Biochemist: A phenylalanine sits just beside the N terminus of our target, a Nudix hydrolase domain-containing protein, at the site facing a nanobody binder.

Target: MFVLAWVTLEGEQKRKLGDGGKVVFVEHPKRGWEIPGGHLEPGETPEQALLRELKEETGLDGIIRHWNKEYYPKGWVAHVTTQVAEPEQWSVNDDKVRTVKWWDEIPPLIEWTREEFSDLTDWCFNL

Starting nanobody: QVQLQESGGGLVQAGGSLRLSCAASGSIHGINAMGWYRQAPGKEREFVATITRDGITNYADSVKGRFTISRDNAKNTVYLQMNSLKPEDTAVYYCAVEWSPPFDPDDVDTLWGQGTQVTVSS

Folding the sequences together gives this model.
């Protein structure tokens, strides 16, 4: 099982990527831009794994607001709000994180698809 | 979630033909390969055929030359054309897709359909 974080800034009106919304992305050296996340470790809850991965990859803390348990097989996406407007921390794990950035549109992609992020921004907007 | 909907099974005389279909819907972005497995009564599930997104096929030896796998990427649908059917082909046929999380393409999992019965009478 895996978890992924769709991170937005707390206190802002919900908007879609490309329409004034902002979401945190992490840049992998080989896979390109993606959202924070990873596999559960033994004994973790989904909430523990999500917040651990978020902290490791971005340095951010956040509050889990909603889960999308239906989008991916064997993985969940969390809407997370954070109070930190400019994440500057660099985390290293098995998949190195080159850059952490707020994007106001879907970033240039390598391995991930535009449809995934379009679907997730729509999902979050309708919460 | 990924939903797999199989169709095309049934009863056929030996030497006849059937065409199975399996349509994938939902979160299809992680699907890399699609294919078919089968399980006869009292036996383990066995590989039949796979096809990758790029059209690379692989077949079990027992079906080579008789079965043809194909896929329509626009419809996310895989097909199995089964010709020259034998009573030994009688089984439940399961659609299978190989799926990976977007951040870990080496973590391959198999997602299964509900199965469709194929019965070949002598």
């Amino acid at each position: 099982m895996f978890v992924l974080a769709w991170v937005t800034l707390e206190g802002e009106q919900k908007r879609k990527l490309g329409d004034g919304g902002k979401v945190v992305f992490v840049e992998h050296p080989k896979r390109g831009w993606e959202i924070p996340g990873g596999h559960l470790e033994p004994g973790e809850t989904p909430e523990q794994a999500l917040l651990r991965e978020l902290k490791e990859e971005t340095g951010l803390d956040g509050i889990i607001r909603h889960w999308n348990k239906e989008y991916y097989p064997k993985g969940w996406v969390a809407h997370v709000t954070t109070q930190v407007a400019e994440p500057e921390q660099w985390s290293v794990n098995d998949d190195k994180v080159r850059t952490v950035k707020w994007w106001d549109e879907i970033p240039p992609l390598i391995e991930w698809t535009r449809e995934e992020f379009s679907d997730l921004t729509d999902w979050c907007f309708n919460l | 979630q990924v939903q797999l909907q199989e169709s095309g099974g049934g009863l056929v005389q030996a030497g006849g033909s059937l065409r199975l279909s399996c349509a994938a819907s939902g979160s299809i972005h992680g699907i890399n390969a699609m294919g078919w497995y089968r399980q006869a009564p009292g036996k383990e599930r066995e590989f039949v055929a796979t096809i990758t997104r790029d059209g690379i096929t692989n077949y079990a030896d027992s079906v080579k030359g008789r079965f043809t796998i194909s896929r329509d990427n626009a419809k996310n649908t895989v097909y199995l054309q089964m010709n020259s059917l034998k009573p030994e082909d009688t089984a439940v046929y399961y659609c299978a897709v190989e799926w990976s999380p977007p951040f870990d393409p080496d973590d391959v999992d198999t997602l299964w359909g509900q199965g469709t019965q194929v019965t070949v009478s002598s």

Structural biologist: Every structure and binding effect here is computed, not measured. Numbering is sequential along each chain, not by antibody convention. Each trial mutates the reference, the best binder so far.

Biochemist: In the binder's CDR3, Asp109 forms a salt bridge with target Lys74. Does p.Asp109Tyr favour binding or disfavour it?

Structural biologist: The prediction favours it, so this becomes the reference. Tyr109 gives up the bridge but still lies against Lys74, whose long hydrocarbon stem may suit a ring. Elsewhere, binder His29 stops packing against target Tyr71.

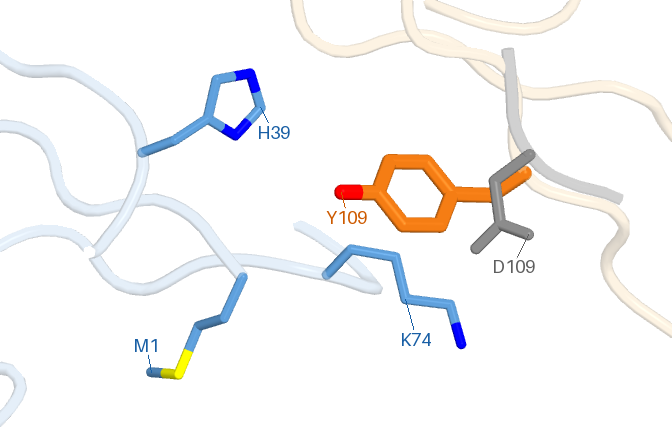
Position 109 in p.Asp109Tyr (old side chain gray, new orange) with target Met1, His39 and Lys74 (blue). Each close-up shows one of several predicted models, with close polar atoms joined by dashes; a bond that most other predictions lack is treated as absent in the text.

Biochemist: His29 in CDR1 touches target Thr113 and Glu116, Pro102 in CDR3 touches target Tyr72 and Trp112, and Tyr109 meets Lys74. True or false: p.His29Leu + p.Pro102Trp + p.Tyr109Trp boosts affinity.

Structural biologist: False; predicted affinity drops sharply, and no reliable pose emerges. The tryptophans may crowd the interface, but no single mutation can be blamed.

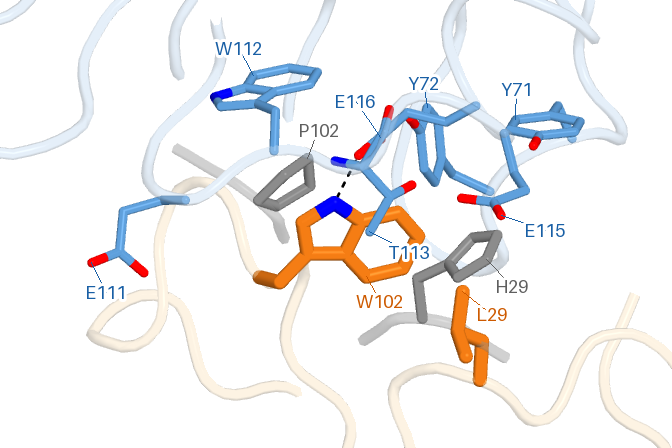
The p.His29Leu and p.Pro102Trp sites, with target Tyr72, Trp112, Thr113 and Glu116.

Biochemist: Leu111 in CDR3 rests on target Pro73. Does p.Pro102Phe + p.Leu111Ile bring stronger binding?

Structural biologist: No, modelled binding weakens. The pose shifts: Phe102 moves to target Phe2, Leu4, Gly38 and His39, where binder Phe103 sat, and Ile111 only grazes Pro73. Binder Arg53 gains a salt bridge to target Glu111, but binder Gln1 and Ser27 lose hydrogen bonds to the target's backbone, apparently a poor trade.

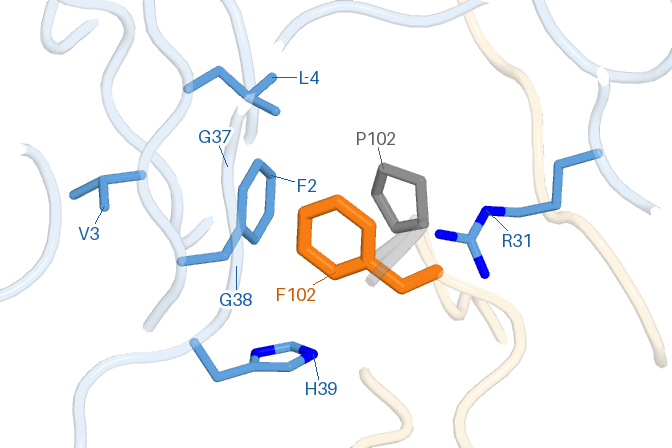
The p.Pro102Phe site, old binder overlaid on the new pose, with target Phe2, Leu4, Arg31 and His39.

Biochemist: Asp104 in CDR3 hydrogen-bonds to target His39. What happens with p.Asp104Gly?

Structural biologist: Predicted binding decreases steeply, leaving the pose uncertain. Glycine removes the hydrogen-bonding side chain and probably loosens the loop too.

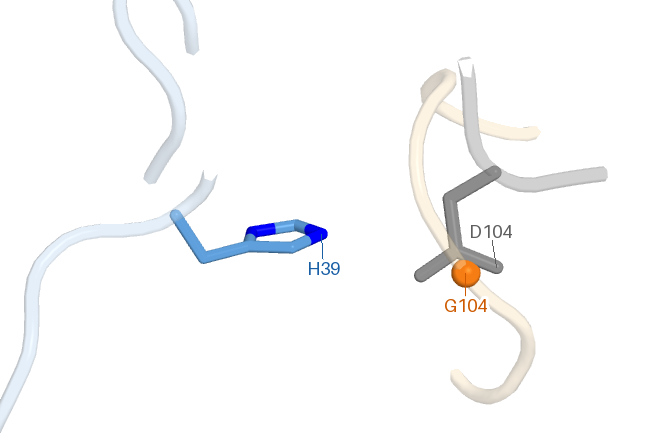
The p.Asp104Gly site with target His39.

Biochemist: Does p.Leu111Val, alone at that Pro73 contact, make the binder stickier?

Structural biologist: No, less sticky in the prediction. Valine makes no lasting target contact. Since isoleucine also loses touch, leucine's shape and reach seem to matter.

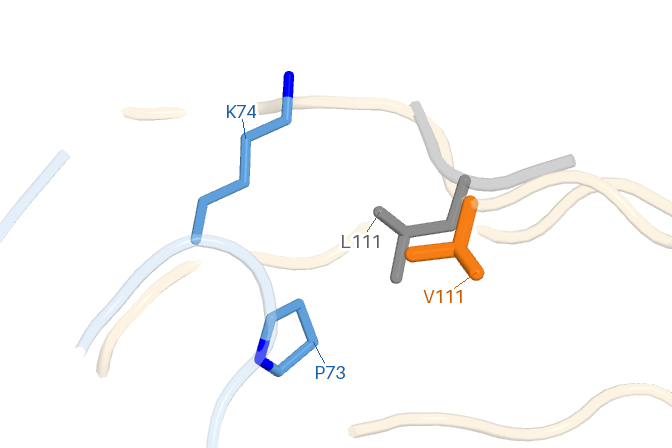
The p.Leu111Val site with target Pro73 and Lys74.

Biochemist: Does p.Tyr109Glu, putting an acid back beside target Lys74, favour binding?

Structural biologist: It is predicted to disfavour it. Glu109 touches Lys74 without a salt bridge, and binder Gln1 loses its hold on target Lys69 and Glu70. New hydrogen bonds from CDR1 apparently don't compensate.

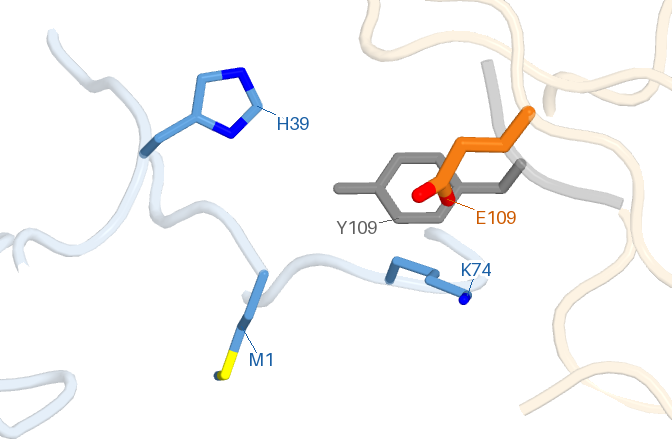
The p.Tyr109Glu site with target Met1, His39 and Lys74.

Biochemist: Ser27 in CDR1 touches target Tyr72 and hydrogen-bonds to Tyr71's backbone. In CDR3, Phe103 covers target Phe2, Leu4, Gly38 and His39, while Pro105 has no steady partner. True or false: p.Ser27Val + p.Phe103Met + p.Pro105His raises affinity.

Structural biologist: True, computed affinity goes up, and all three carry forward. Val27 lies against both tyrosines, and His105 hydrogen-bonds to target Glu111. Met103 keeps a backbone hydrogen bond to target Arg31 but packs only against Phe2. The gains may outweigh that loss, though credit can't be divided.

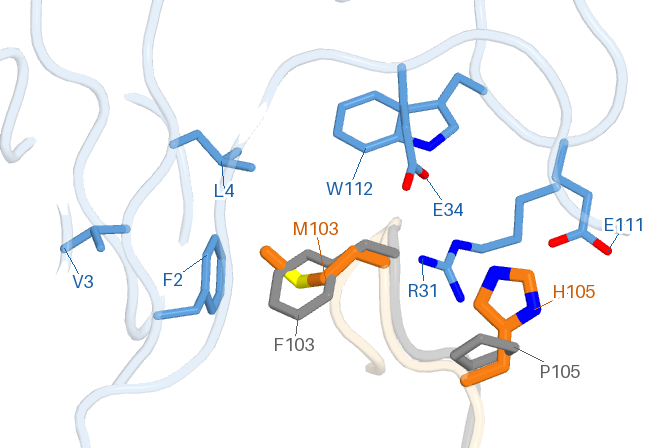
The p.Phe103Met and p.Pro105His sites, with target Phe2, Leu4, Arg31 and Glu111.

Biochemist: With Met103 on target Phe2, His105 on Glu111 and Tyr109 on Lys74, does p.Met103Phe + p.His105Pro + p.Tyr109Glu strengthen binding?

Structural biologist: No, predicted binding weakens greatly, without a dependable pose. Glu109 is a suspect, having already cost something alone, but losing the histidine could contribute.

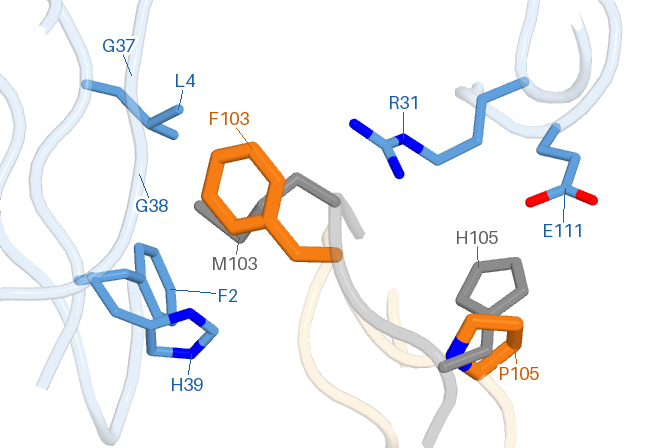
The p.Met103Phe and p.His105Pro sites, with target Phe2, Leu4, His39 and Glu111.

Biochemist: Asp107 in CDR3 lies against target His39, and Pro102 still meets Tyr72 and Trp112. Suppose we introduce p.Pro102Asp + p.Asp107Trp. What happens?

Structural biologist: Computed binding falls a long way, and the binder's placement is unclear. A charge against those aromatic rings could be costly, as could the bulk at 107.

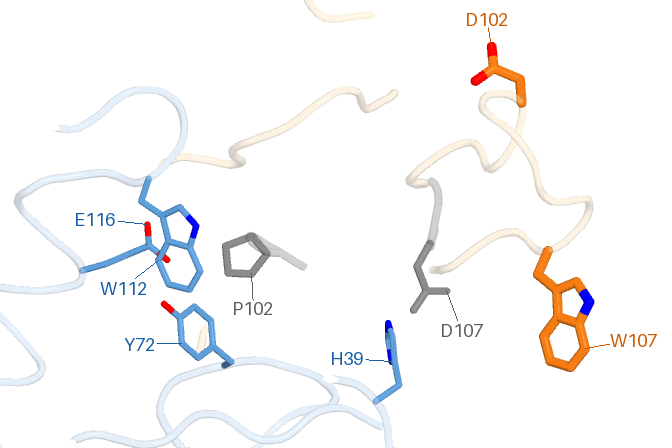
The p.Pro102Asp + p.Asp107Trp variant laid onto the earlier pose, with target His39, Tyr72 and Trp112.

Biochemist: Val27 sits against target Tyr71 and Tyr72, and Met103 against Phe2. Does p.Val27Phe + p.Met103Asp make it stickier?

Structural biologist: No, far less sticky by prediction, with no trustworthy pose. Aspartate likely suits the greasy patch at Phe2 poorly, and phenylalanine may be too large at 27.

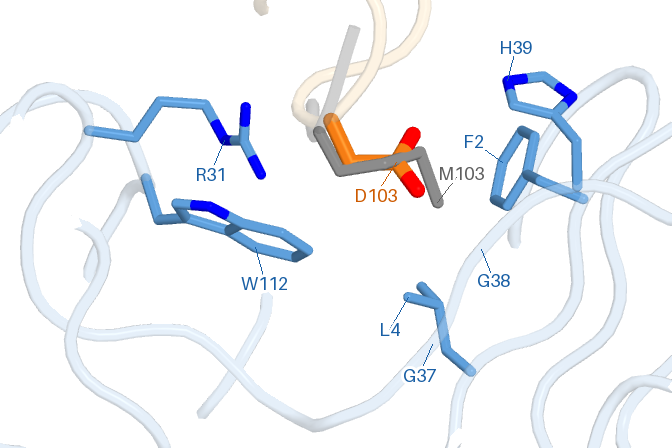
The p.Met103Asp site with target Phe2, Leu4, Arg31 and Trp112.

Biochemist: Does p.Tyr109Asn, a neutral swap at the Lys74 contact, favour binding or disfavour it?

Structural biologist: The model strongly disfavours it and finds no convincing pose. A small amide presumably can't replace the ring's broad surface.

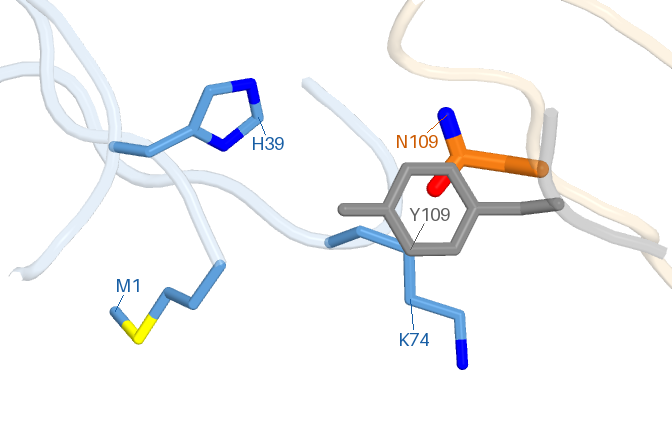
The p.Tyr109Asn variant laid onto the earlier pose, with target Met1, His39 and Lys74.

Biochemist: Val27 and Pro102 both touch target Tyr72. True or false: p.Val27Asp + p.Pro102Arg boosts affinity.

Structural biologist: False; expected affinity plunges, and the pose is unresolved. Both mutations put charge where nonpolar side chains met aromatic rings, so either could be responsible.

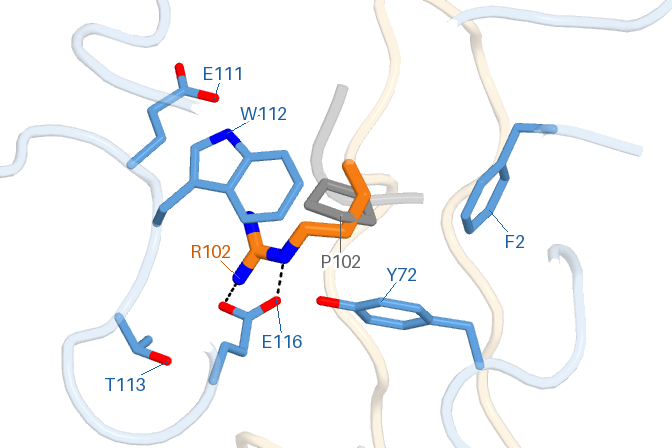
The p.Pro102Arg site with target Phe2, Tyr72 and Trp112.

Biochemist: Met103 touches target Phe2, and Asp107 touches His39. Does p.Met103Phe + p.Asp107Arg bind more strongly than the reference?

Structural biologist: Yes, stronger binding is predicted, and this becomes the reference. Phe103 spreads across target Phe2, Leu4, Gly38, His39 and Trp112, retaining the backbone bond to Arg31. Arg107 stays against His39. Better filling by the ring is a plausible reason, but the mutations aren't separated.

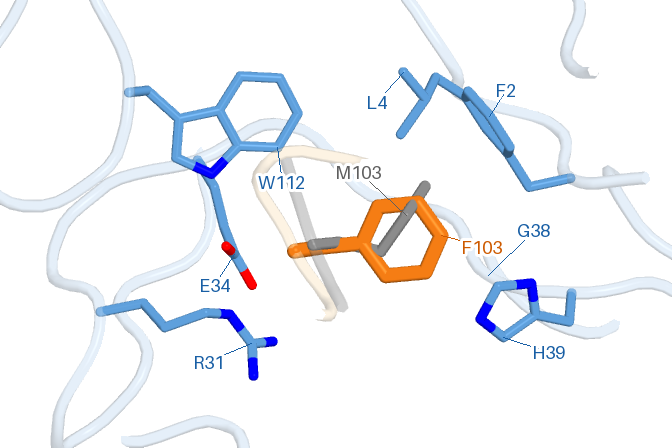
The p.Met103Phe site with target Phe2, Leu4, Gly38, His39 and Trp112.

Biochemist: His105 hydrogen-bonds to target Glu111. What happens with p.His105Leu?

Structural biologist: Predicted binding stays about level, so histidine remains. Leucine hardly reaches Glu111, suggesting that the hydrogen bond adds little.

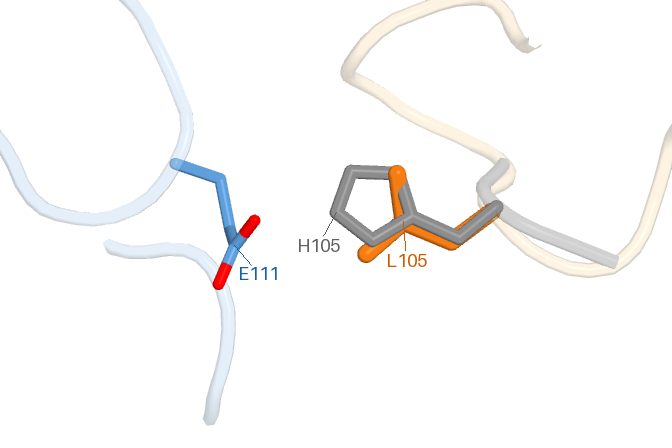
The p.His105Leu site with target Glu111.

Biochemist: Arg107 leans on target His39. Does p.Arg107His make the binder stickier?

Structural biologist: No, about equally sticky in the model, and arginine stays. His107 keeps the His39 contact, while binder Tyr109 picks up target Phe2. Arginine's charge looks dispensable.

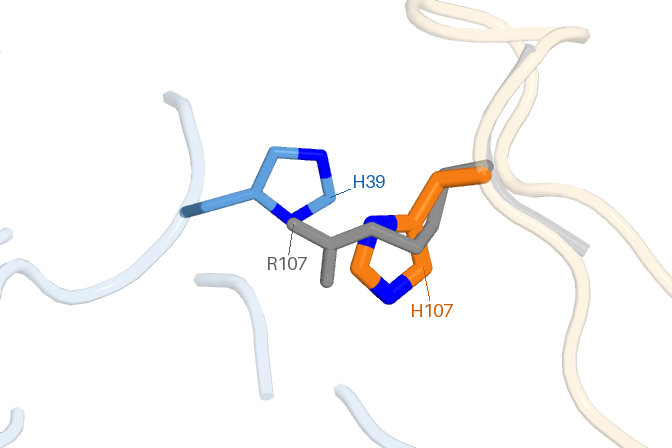
The p.Arg107His site with target His39.

Biochemist: Tyr109 still meets target Lys74. In this newer reference, does p.Tyr109Glu favour binding?

Structural biologist: The prediction heavily disfavours it, although Glu109 now forms a salt bridge with Lys74. An exposed ion pair, competing with water, seems worth less than tyrosine's packing.

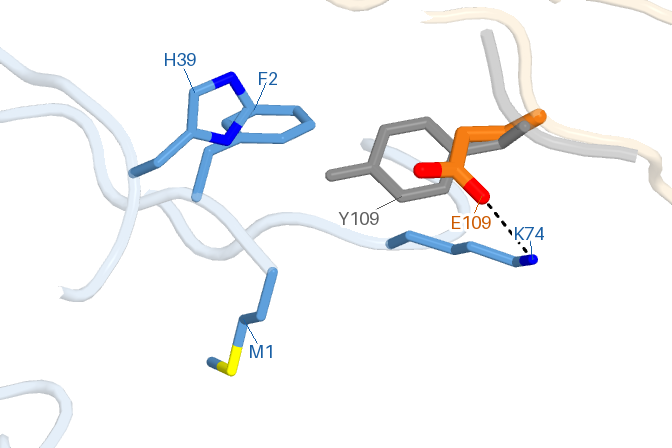
The p.Tyr109Glu site with target Met1, Phe2, His39 and Lys74.

Biochemist: True or false: p.Arg107Pro, at the contact with target His39, raises affinity.

Structural biologist: False; modelled affinity goes down sharply. Pro107 scarcely meets His39, and binder Pro102 loses target Tyr72, suggesting that proline's constrained backbone distorts CDR3.

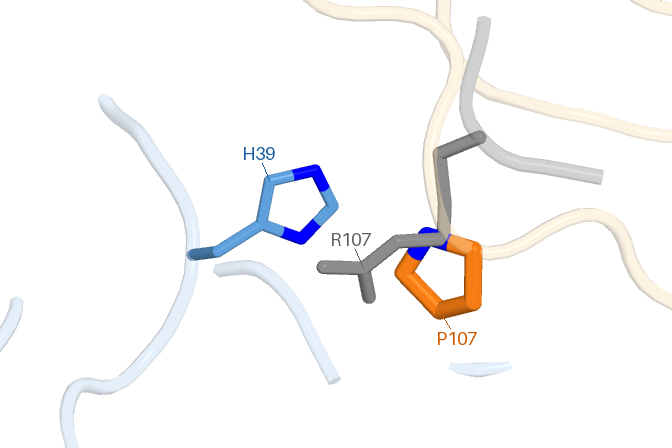
The p.Arg107Pro site with target His39.

Biochemist: Which design is best overall?

Structural biologist: The one carrying p.Ser27Val + p.Pro105His + p.Asp107Arg + p.Asp109Tyr. Its predicted binding is far better than the start's, and its interface is modelled with confidence.

Final nanobody: QVQLQESGGGLVQAGGSLRLSCAASGVIHGINAMGWYRQAPGKEREFVATITRDGITNYADSVKGRFTISRDNAKNTVYLQMNSLKPEDTAVYYCAVEWSPPFDHDRVYTLWGQGTQVTVSS

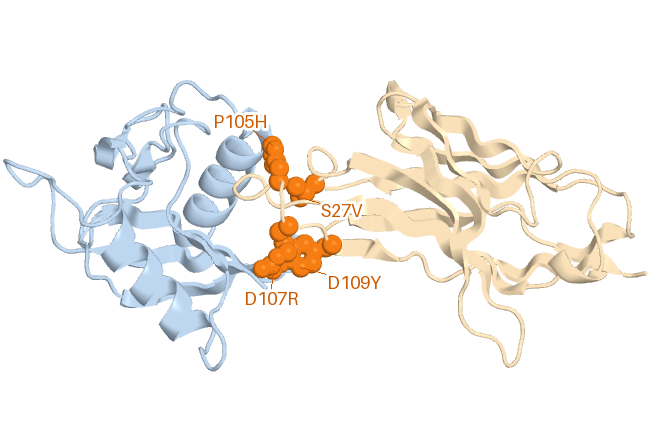
The final complex, target pale blue and binder pale orange, with side chains that differ from the start as orange spheres.

Biochemist: So what does this target want from a binder?

Structural biologist: The predictions favour a largely nonpolar CDR3 face: Phe103 over target Phe2 and Leu4, Pro102 against Tyr72 and Trp112, Leu111 reaching Pro73, and Tyr109 along Lys74. Binder Asp104 supplies a hydrogen bond to His39. In CDR1, compact Val27 fits against the target's tyrosines, and the unmutated Gln1 and Trp99 add contacts. Position 105 accepts histidine or leucine, and 107 arginine or histidine.

They disfavour glycine at 104, proline at 107, valine at 111, and acids or asparagine at 109, even when a salt bridge forms. Charge or extra bulk at 27 and 102, and charge at 103, also look unfavourable, though those appear only in combined mutations.